Mutating a minibinder against a fruit fly bromodomain

The target is the Bromo domain of the Drosophila melanogaster bromodomain-containing protein homolog.

Target sequence: LQLNPLEAALNKLLDALEARDSMQIFREPVDTSEVPDYTDIVKQPMDLGTMRAKLKECQYNSLEQLEADFDLMIQNCLAYNNKDTVFYRAGIRMRDQAAPLFVQV

Starting minibinder sequence: SLKALAEEVLKAQRIFRTGQPQGEEYSEKAQELVKLQYEFLEQIGLDKGFENVNVNDLDQFEAMFKAAHDNAEAYLAAVNQ

Predicted complex (target, then binder):
Amino acid sequence: LQLNPLEAALNKLLDALEARDSMQIFREPVDTSEVPDYTDIVKQPMDLGTMRAKLKECQYNSLEQLEADFDLMIQNCLAYNNKDTVFYRAGIRMRDQAAPLFVQV
Amino acid sequence: SLKALAEEVLKAQRIFRTGQPQGEEYSEKAQELVKLQYEFLEQIGLDKGFENVNVNDLDQFEAMFKAAHDNAEAYLAAVNQ
């Protein structure tokens, strides 16, 4: 099967986002067994691994849909984490570093 | 053993990043992780520059995390062949 151009571009974008996530903070869901109050604050968890699974299942029909999930992932990070942690700071940096990647797709 | 230490590093890193400790717990958990990462890097001779990582400095903590992760995964891949 040939990948369509959108799927190929979105896979490349996810690769670039993952490359900027050196502490792997965004690679998989927060472990709610270790963080039982997480879903009290974050109603719709999102992470890069979930985004890649959704892409593989053909759930993205546009860049804007994937960007919406990325923005959700960042907002969850900033909503849950205290500003004095590397998690919050990584969220801010990821948001800022990713902005030009979405323009260039 | 070095294999067990590499496995422990990867497990501890996953617990830290998916557990996202906050408040007073953050410093304790981050320092515990860095201590374990340093022990592993020292065993493989790659500890230079990681003696005094500031867990509140994103760049320093990232560098430590990446070095420990990449080398632990490489070691385990080699041993498990």
């Amino acid at each position: 099967l040939q990948l369509n151009p959108l799927e190929a571009a979105l896979n490349k974008l996810l690769d670039a986002l993952e490359a900027r996530d050196s502490m792997q903070i965004f690679r998989e869901p927060v472990d709610t067994s270790e963080v039982p109050d997480y879903t009290d604050i974050v109603k719709q968890p999102m992470d890069l691994g979930t985004m890649r699974a959704k892409l593989k299942e053909c759930q993205y029909n546009s860049l804007e849909q994937l960007e919406a999930d990325f923005d959700l992932m960042i907002q969850n990070c900033l909503a849950y984490n205290n500003k004095d942690t590397v998690f919050y700071r990584a969220g801010i940096r990821m948001r800022d570093q990713a902005a030009p990647l979405f323009v260039q797709v | 053993s070095l294999k067990a230490l590499a496995e422990e590093v990867l497990k501890a890193q996953r617990i830290f990043r998916t557990g996202q400790p906050q408040g007073e717990e953050y410093s304790e958990k981050a320092q515990e992780l860095v201590k374990l990462q340093y022990e592993f890097l020292e065993q493989i001779g790659l500890d230079k520059g990681f003696e005094n990582v500031n867990v509140n400095d994103l760049d320093q903590f990232e560098a430590m995390f990446k070095a420990a992760h990449d080398n632990a995964e490489a070691y385990l891949a080699a041993v498990n062949q």

All structures and binding outcomes here are computed rather than measured.

Does the variant with glutamate in place of the binder's Leu58 outperform the starting design? Prediction: No, it underperforms. Leu58, on helix 3, rests against the target's Arg89, Ala90 and Arg93. Glutamate still touches the arginines but loses Ala90 and forms no salt bridge. Despite the nearby positive charges, this spot seems to suit a hydrophobic side chain. The starting design remains the running best.

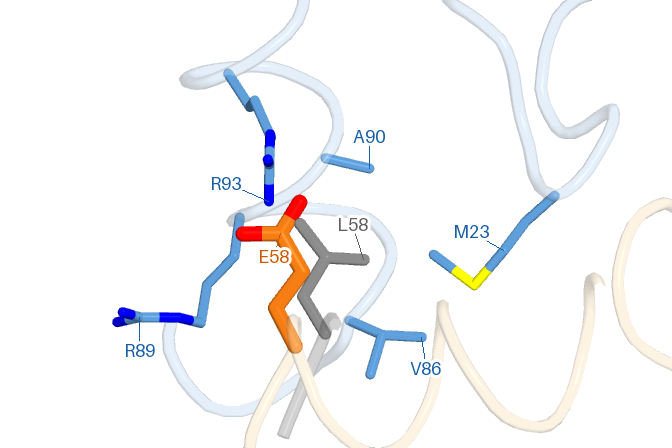
Glutamate in place of Leu58, with the old side chain gray, the new one orange and target residues, including Arg89, Ala90 and Arg93, blue. Only one of the repeated predictions is pictured each time, with dashes for its possible hydrogen bonds; the text goes by what most predictions agree on, which may be fewer bonds.

Is alanine in place of the binder's Tyr26 predicted to strengthen or weaken binding? Prediction: It weakens binding. From helix 2, the tyrosine lies against the target's Thr85, Val86 and Phe87 and hydrogen bonds to the Val86 backbone. Alanine makes no lasting contact, probably because a methyl group cannot span the gap. The mutation is dropped.

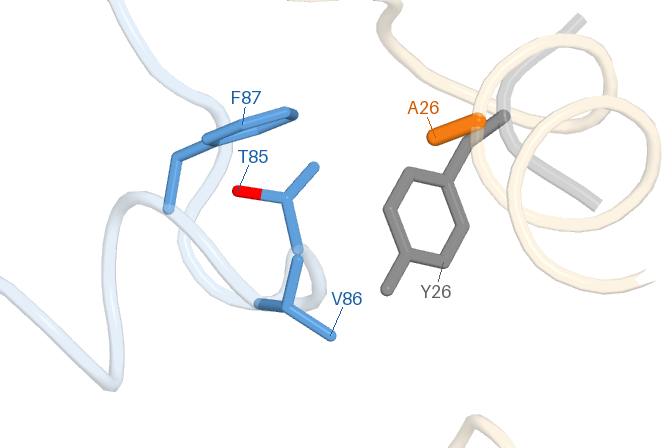
Alanine in place of Tyr26, beside the target's Thr85, Val86 and Phe87.

Before glutamine in place of the binder's Met64 goes on an order sheet, is it expected to hurt binding? Prediction: No, it helps. Neither residue at this helix 3 position keeps contact with the target. Elsewhere, the binder's Leu58 picks up the target's Val86, while the binder's Gln22 stops resting against the target's Asn82. These shifts do not clearly explain the gain. The variant becomes the running best, and Gln64 is carried forward.

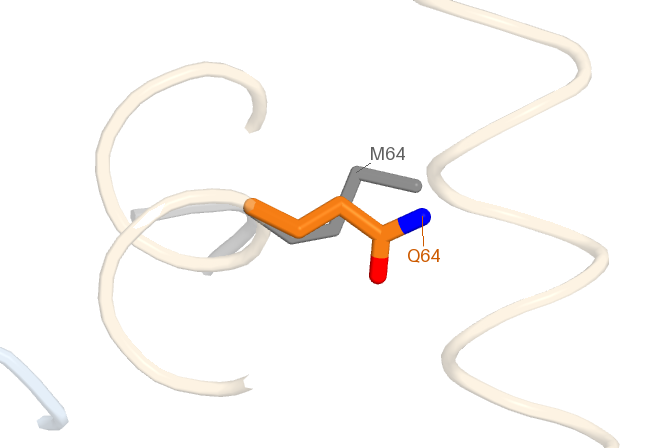
Glutamine in place of Met64, with no target residue near enough to draw.

How does predicted affinity change with tyrosine in place of the binder's Asn56? Prediction: It holds steady. This loop asparagine hydrogen bonds to the backbone of the target's Asp84, whereas tyrosine leans against that residue instead. The bond from the binder's backbone to the target's Arg89 survives. It looks like an even trade, and the running best keeps Asn56.

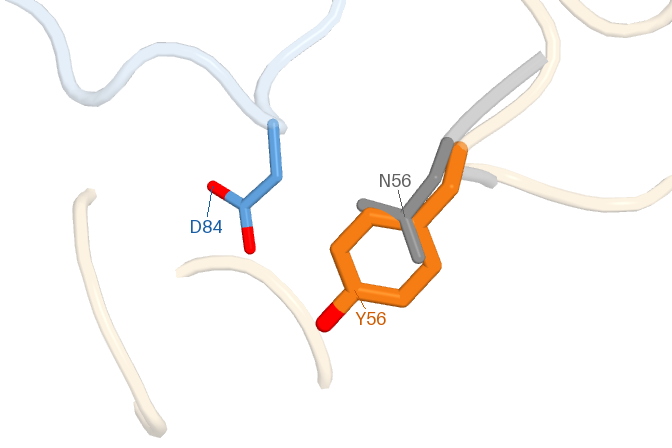
Tyrosine in place of Asn56, next to the target's Asp84.

Does the variant with threonine in place of the binder's Tyr26 outperform the running best? Prediction: No, it falls far behind. Threonine reaches only the target's Thr85, giving up Val86, Phe87 and the backbone hydrogen bond. Together with the alanine result, this suggests that the position needs tyrosine's reach and broad ring, and that a hydroxyl on a short side chain is no substitute.

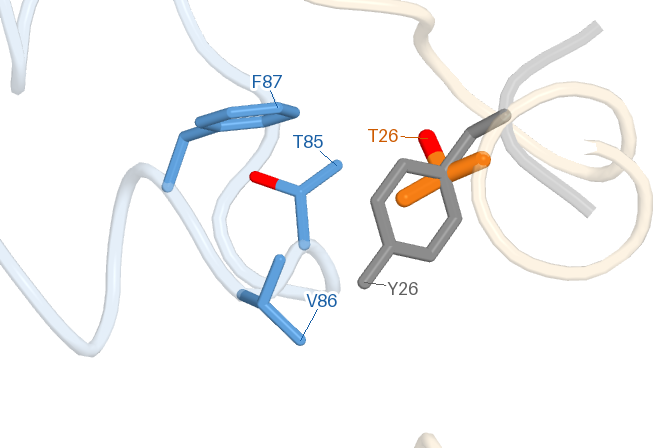
Threonine in place of Tyr26, with the target's Thr85, Val86 and Phe87.

Should tyrosine in place of the binder's Arg17 strengthen or weaken modelled binding? Prediction: It weakens it greatly. Arg17, on helix 1, hydrogen bonds to the side chain and backbone of the target's Gln24 and forms a salt bridge with Glu28. Tyrosine touches the target's Gln24, Ile25 and Glu28 and hydrogen bonds to Glu28, but the charge pairing and the bonds to Gln24 disappear. A neutral ring apparently cannot replace arginine's positive, donor-rich tip.

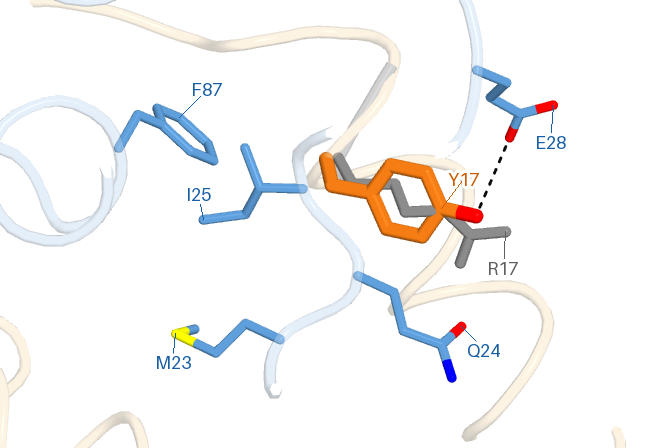
Tyrosine in place of Arg17, near the target's Gln24, Ile25 and Glu28.

Would lysine in place of the binder's His69 hurt binding? Prediction: Yes, computed binding suffers. His69, on helix 3, both touches and hydrogen bonds to the target's Gln24. Lysine stays in contact without the bond, and the binder's Arg17 also loses a bond to Gln24. The compact histidine ring may position a polar atom more precisely than a flexible lysine can.

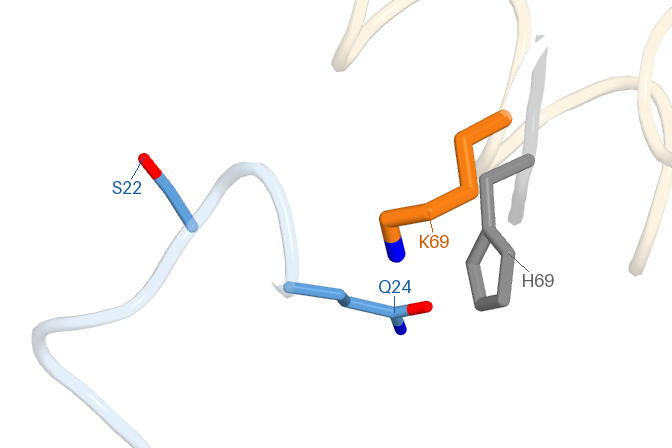
Lysine in place of His69, beside the target's Ser22 and Gln24.

What happens to predicted affinity with methionine in place of the binder's Phe65? Prediction: It falls. Either side chain meets the target's Met23 from helix 3, but contacts elsewhere rearrange. Among them, the binder's Asp59 gains a salt bridge to the target's Arg89, while the binder's Arg17 loses its bridge to Glu28. The rigid ring may seat the helix better, though the local contact alone does not show why.

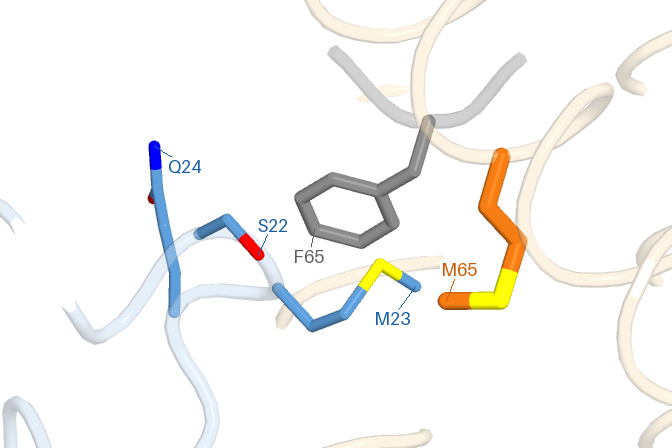
Methionine in place of Phe65, with the target's Ser22, Met23 and Gln24.

Does the variant with alanine in place of the binder's Arg14 beat the running best? Prediction: No, it does worse. Arg14, on helix 1, forms a salt bridge with the target's Glu28, and alanine has no lasting contact. The binder's Arg17 also loses its bridge to Glu28, and neighboring Thr18 its contact there. Arg14 thus seems to help hold this whole stretch against the acidic residue.

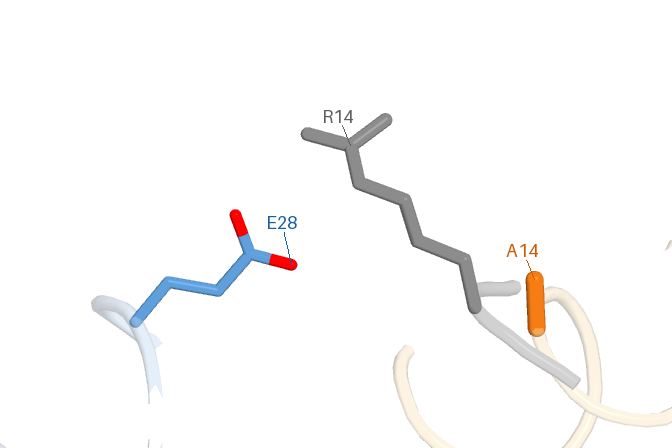
Alanine in place of Arg14, opposite the target's Glu28.

Is aspartate in place of the binder's Glu62 predicted to strengthen or weaken binding? Prediction: Neither; it stays about the same. Glu62, on helix 3, hydrogen bonds to the target's Ser22, touches Met23 and forms a salt bridge with Arg93. Aspartate preserves these interactions, though it no longer nestles against Ser22. The acidic group appears to matter more than the exact length. The running best keeps Glu62.

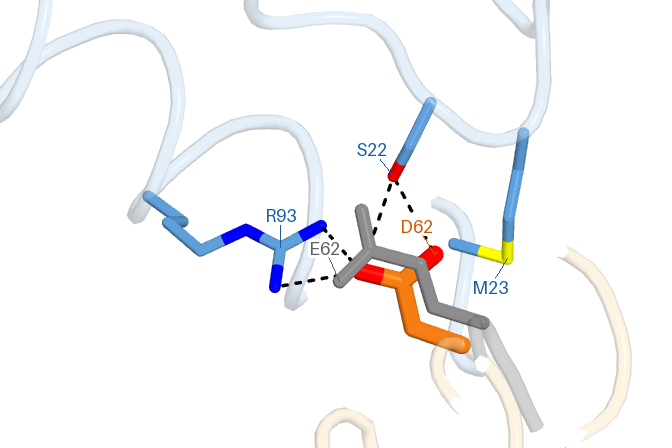
Aspartate in place of Glu62, among the target's Ser22, Met23 and Arg93.

Before anyone orders glutamate in place of the binder's Arg17, does it hurt binding? Prediction: Yes, expected binding suffers. Glutamate only grazes the target, losing the hydrogen bonds to Gln24 and the salt bridge with Glu28, which probably repels it. The backbone bond between the binder's Thr18 and the target's Asp31 goes too. Like the tyrosine variant, this points to a need for a positive hydrogen bond donor.

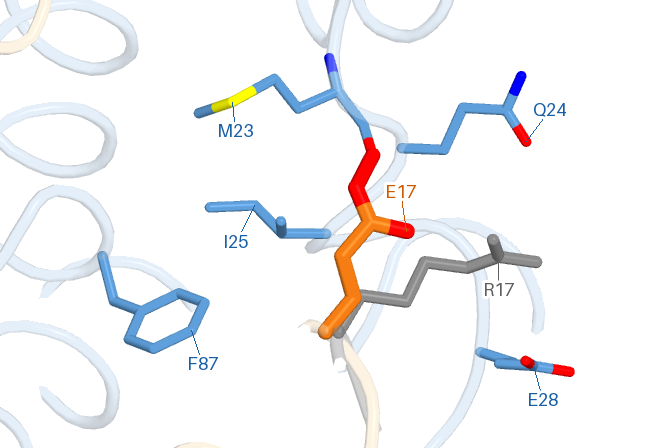
Glutamate in place of Arg17, near the target's Gln24, Ile25 and Glu28.

How does predicted affinity respond to lysine in place of the binder's Phe16? Prediction: It falls sharply. Phe16, on helix 1, sits against the target's Phe87, while lysine finds no stable partner. The binder shifts on the target, and its Arg17 lets go of the target's Gln24. Burying a charge on a hydrophobic surface is costly, and the aromatic pairing plausibly helps set the binder's orientation.

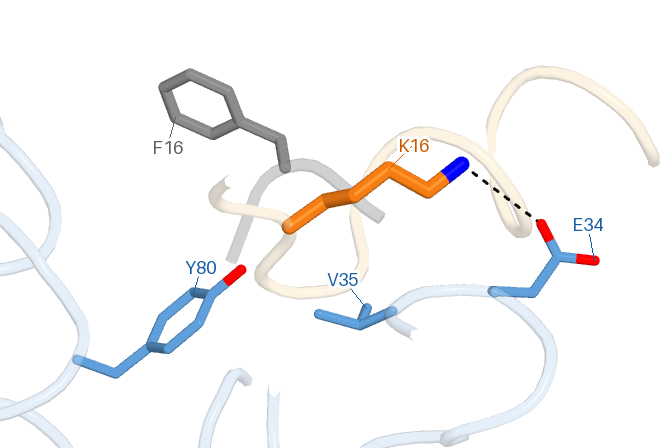
Lysine in place of Phe16, with the old binder overlaid on the new pose and the target's Glu34, Val35 and Tyr80 drawn.

Does the variant with histidine in place of the binder's Gly19 outperform the running best? Prediction: Yes, it does. Gly19, at the end of helix 1, only brushes the target's Glu34 and Val35. Histidine settles against Glu34, and the only loss elsewhere is the contact between the binder's Leu58 and the target's Val86. The gain likely comes from covering surface that glycine cannot reach. This variant, with His19 and Gln64, becomes the running best.

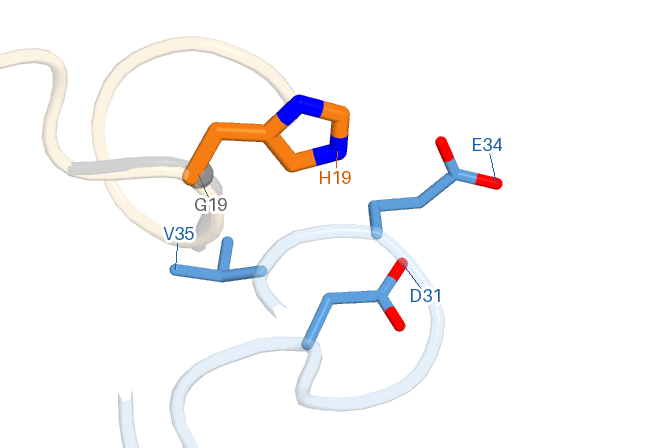
Histidine in place of Gly19, beside the target's Asp31, Glu34 and Val35.

Should tyrosine in place of the binder's Phe61 strengthen or weaken computed binding? Prediction: It weakens it. Both rings reach from helix 3 to the target's Met23 and Val86, so the local contacts do not explain the loss. The added hydroxyl may be poorly accommodated between hydrophobic neighbors. The binder's Asn56 also loses its bond to the backbone of the target's Asp84. Phe61 stays.

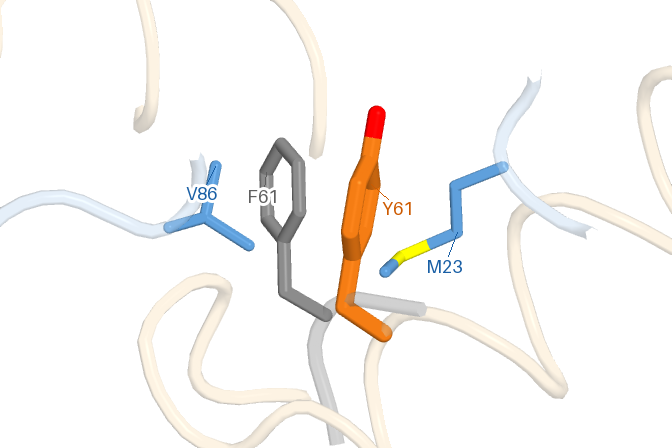
Tyrosine in place of Phe61, with the target's Met23 and Val86.

Would alanine in place of the binder's Gln22 hurt binding? Prediction: No, the modelled effect is essentially neutral. This loop glutamine touches the target's Tyr80, Asn81 and Asn82, hydrogen bonding to Asn81 and the Asn82 backbone. Alanine retains only Tyr80. Those bonds may be worth little more than bonds to water, or new contacts elsewhere, such as the binder's Phe16 with the target's Val86, may compensate. The running best keeps Gln22.

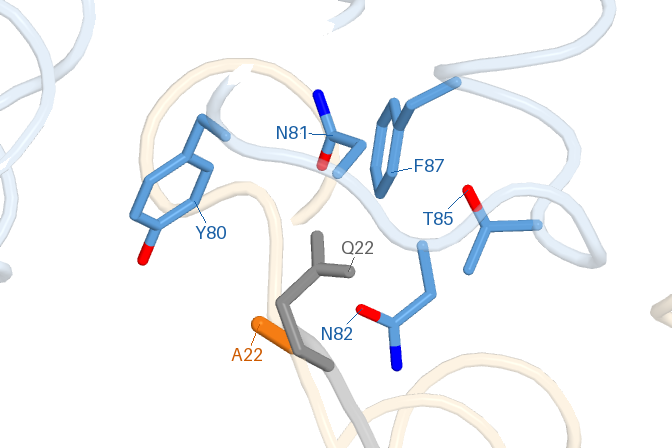
Alanine in place of Gln22, near the target's Tyr80, Asn81 and Asn82.

What does tyrosine in place of the binder's Gln20 do to predicted affinity? Prediction: It drops steeply. Gln20, in the loop after helix 1, touches the target's Val30 and Phe87 and hydrogen bonds to Asn81. Tyrosine touches all of these plus Ile25, Tyr38 and Tyr80, but loses the hydrogen bond. Wider contact apparently cannot make up for a well-placed amide, and the ring may crowd the site.

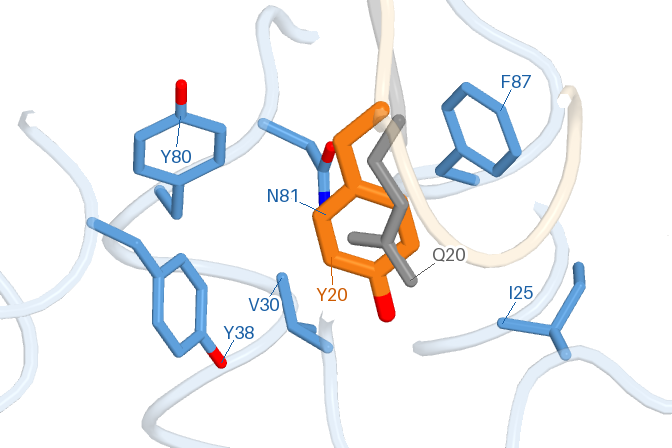
Tyrosine in place of Gln20, among the target's Ile25, Val30, Tyr38, Tyr80, Asn81 and Phe87.

Does the variant with lysine in place of the binder's Leu58 beat the running best? Prediction: No, it does far worse. Lysine keeps contact with the target's Arg89 but loses Ala90 and Arg93, and helix 1 loosens its hold on the target's Glu28. With either charge now disfavored here, hydrophobic fit seems to be what counts, and repulsion from the arginines may add to lysine's penalty.

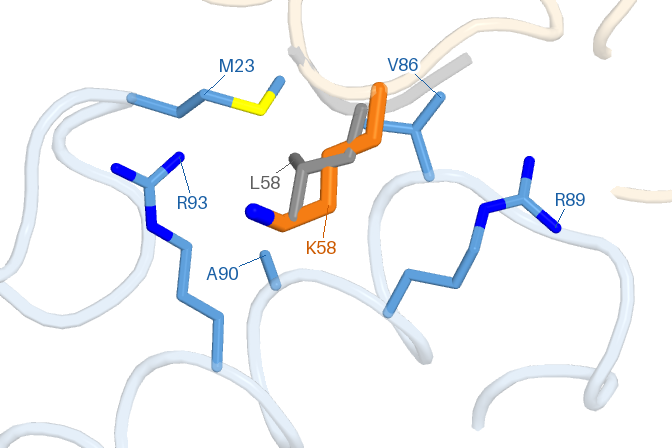
Lysine in place of Leu58, beside the target's Arg89, Ala90 and Arg93.

Is tryptophan in place of the binder's Glu62 predicted to strengthen or weaken binding? Prediction: It weakens it greatly. Tryptophan spreads across the target's Met23, Arg89, Ala90 and Arg93, but gives up Ser22 and the salt bridge to Arg93. The binder's Tyr26 also stops resting against the target's Val86. Since aspartate is tolerated, the lost charge, the added bulk or both are the likely cause.

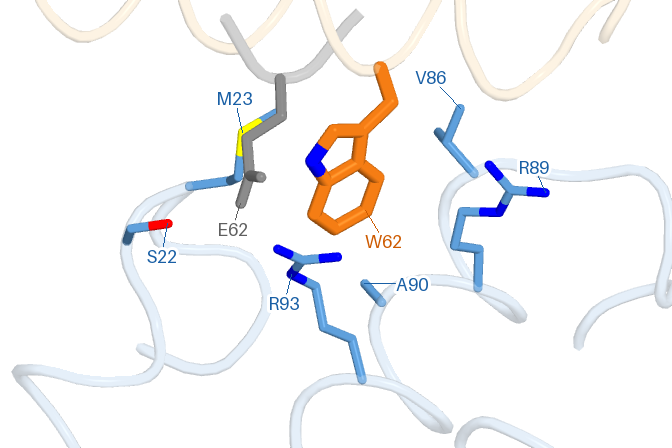
Tryptophan in place of Glu62, with the target's Ser22, Met23, Arg89, Ala90 and Arg93.

The best design overall carries histidine in place of Gly19 and glutamine in place of Met64. It is predicted to bind far better than the starting design, and its interface is modelled with confidence.

Final sequence: SLKALAEEVLKAQRIFRTHQPQGEEYSEKAQELVKLQYEFLEQIGLDKGFENVNVNDLDQFEAQFKAAHDNAEAYLAAVNQ

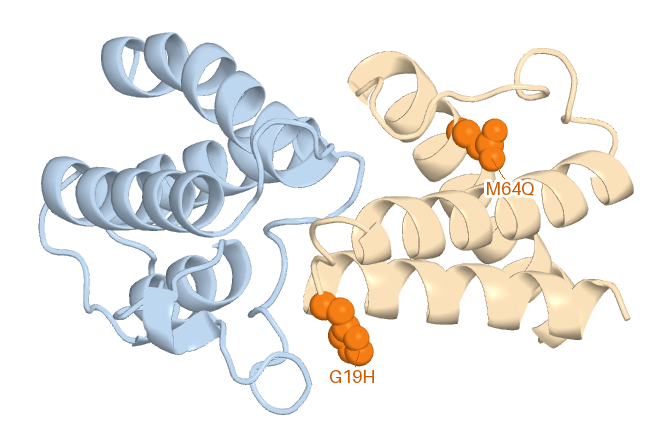
The final complex, with the target pale blue, the binder pale orange and the mutated side chains, His19 and Gln64, as orange spheres.

The predictions favor a binder that covers the target's hydrophobic surface with well-fitted side chains: Phe16 against the target's Phe87, Tyr26 across Thr85 to Phe87, Phe61 and Phe65 against Met23, and Leu58 beside Ala90. Around these they favor specific polar partners. The binder's Arg14 and Arg17 pair with the target's Glu28, its Arg17 and His69 bond to Gln24, its Gln20 bonds to Asn81, and an acid of either length at binder position 62 pairs with Arg93.

They also favor histidine at binder position 19, against the target's Glu34, and glutamine at 64, for reasons the contacts leave open. Binder positions 22 and 56 tolerate the mutations tried. What the predictions advise against is putting charge at binder positions 16 or 58, shrinking Tyr26, adding a hydroxyl to Phe61, removing the ring of Phe65, or giving up those polar partners, even for a large aromatic side chain that touches more of the target.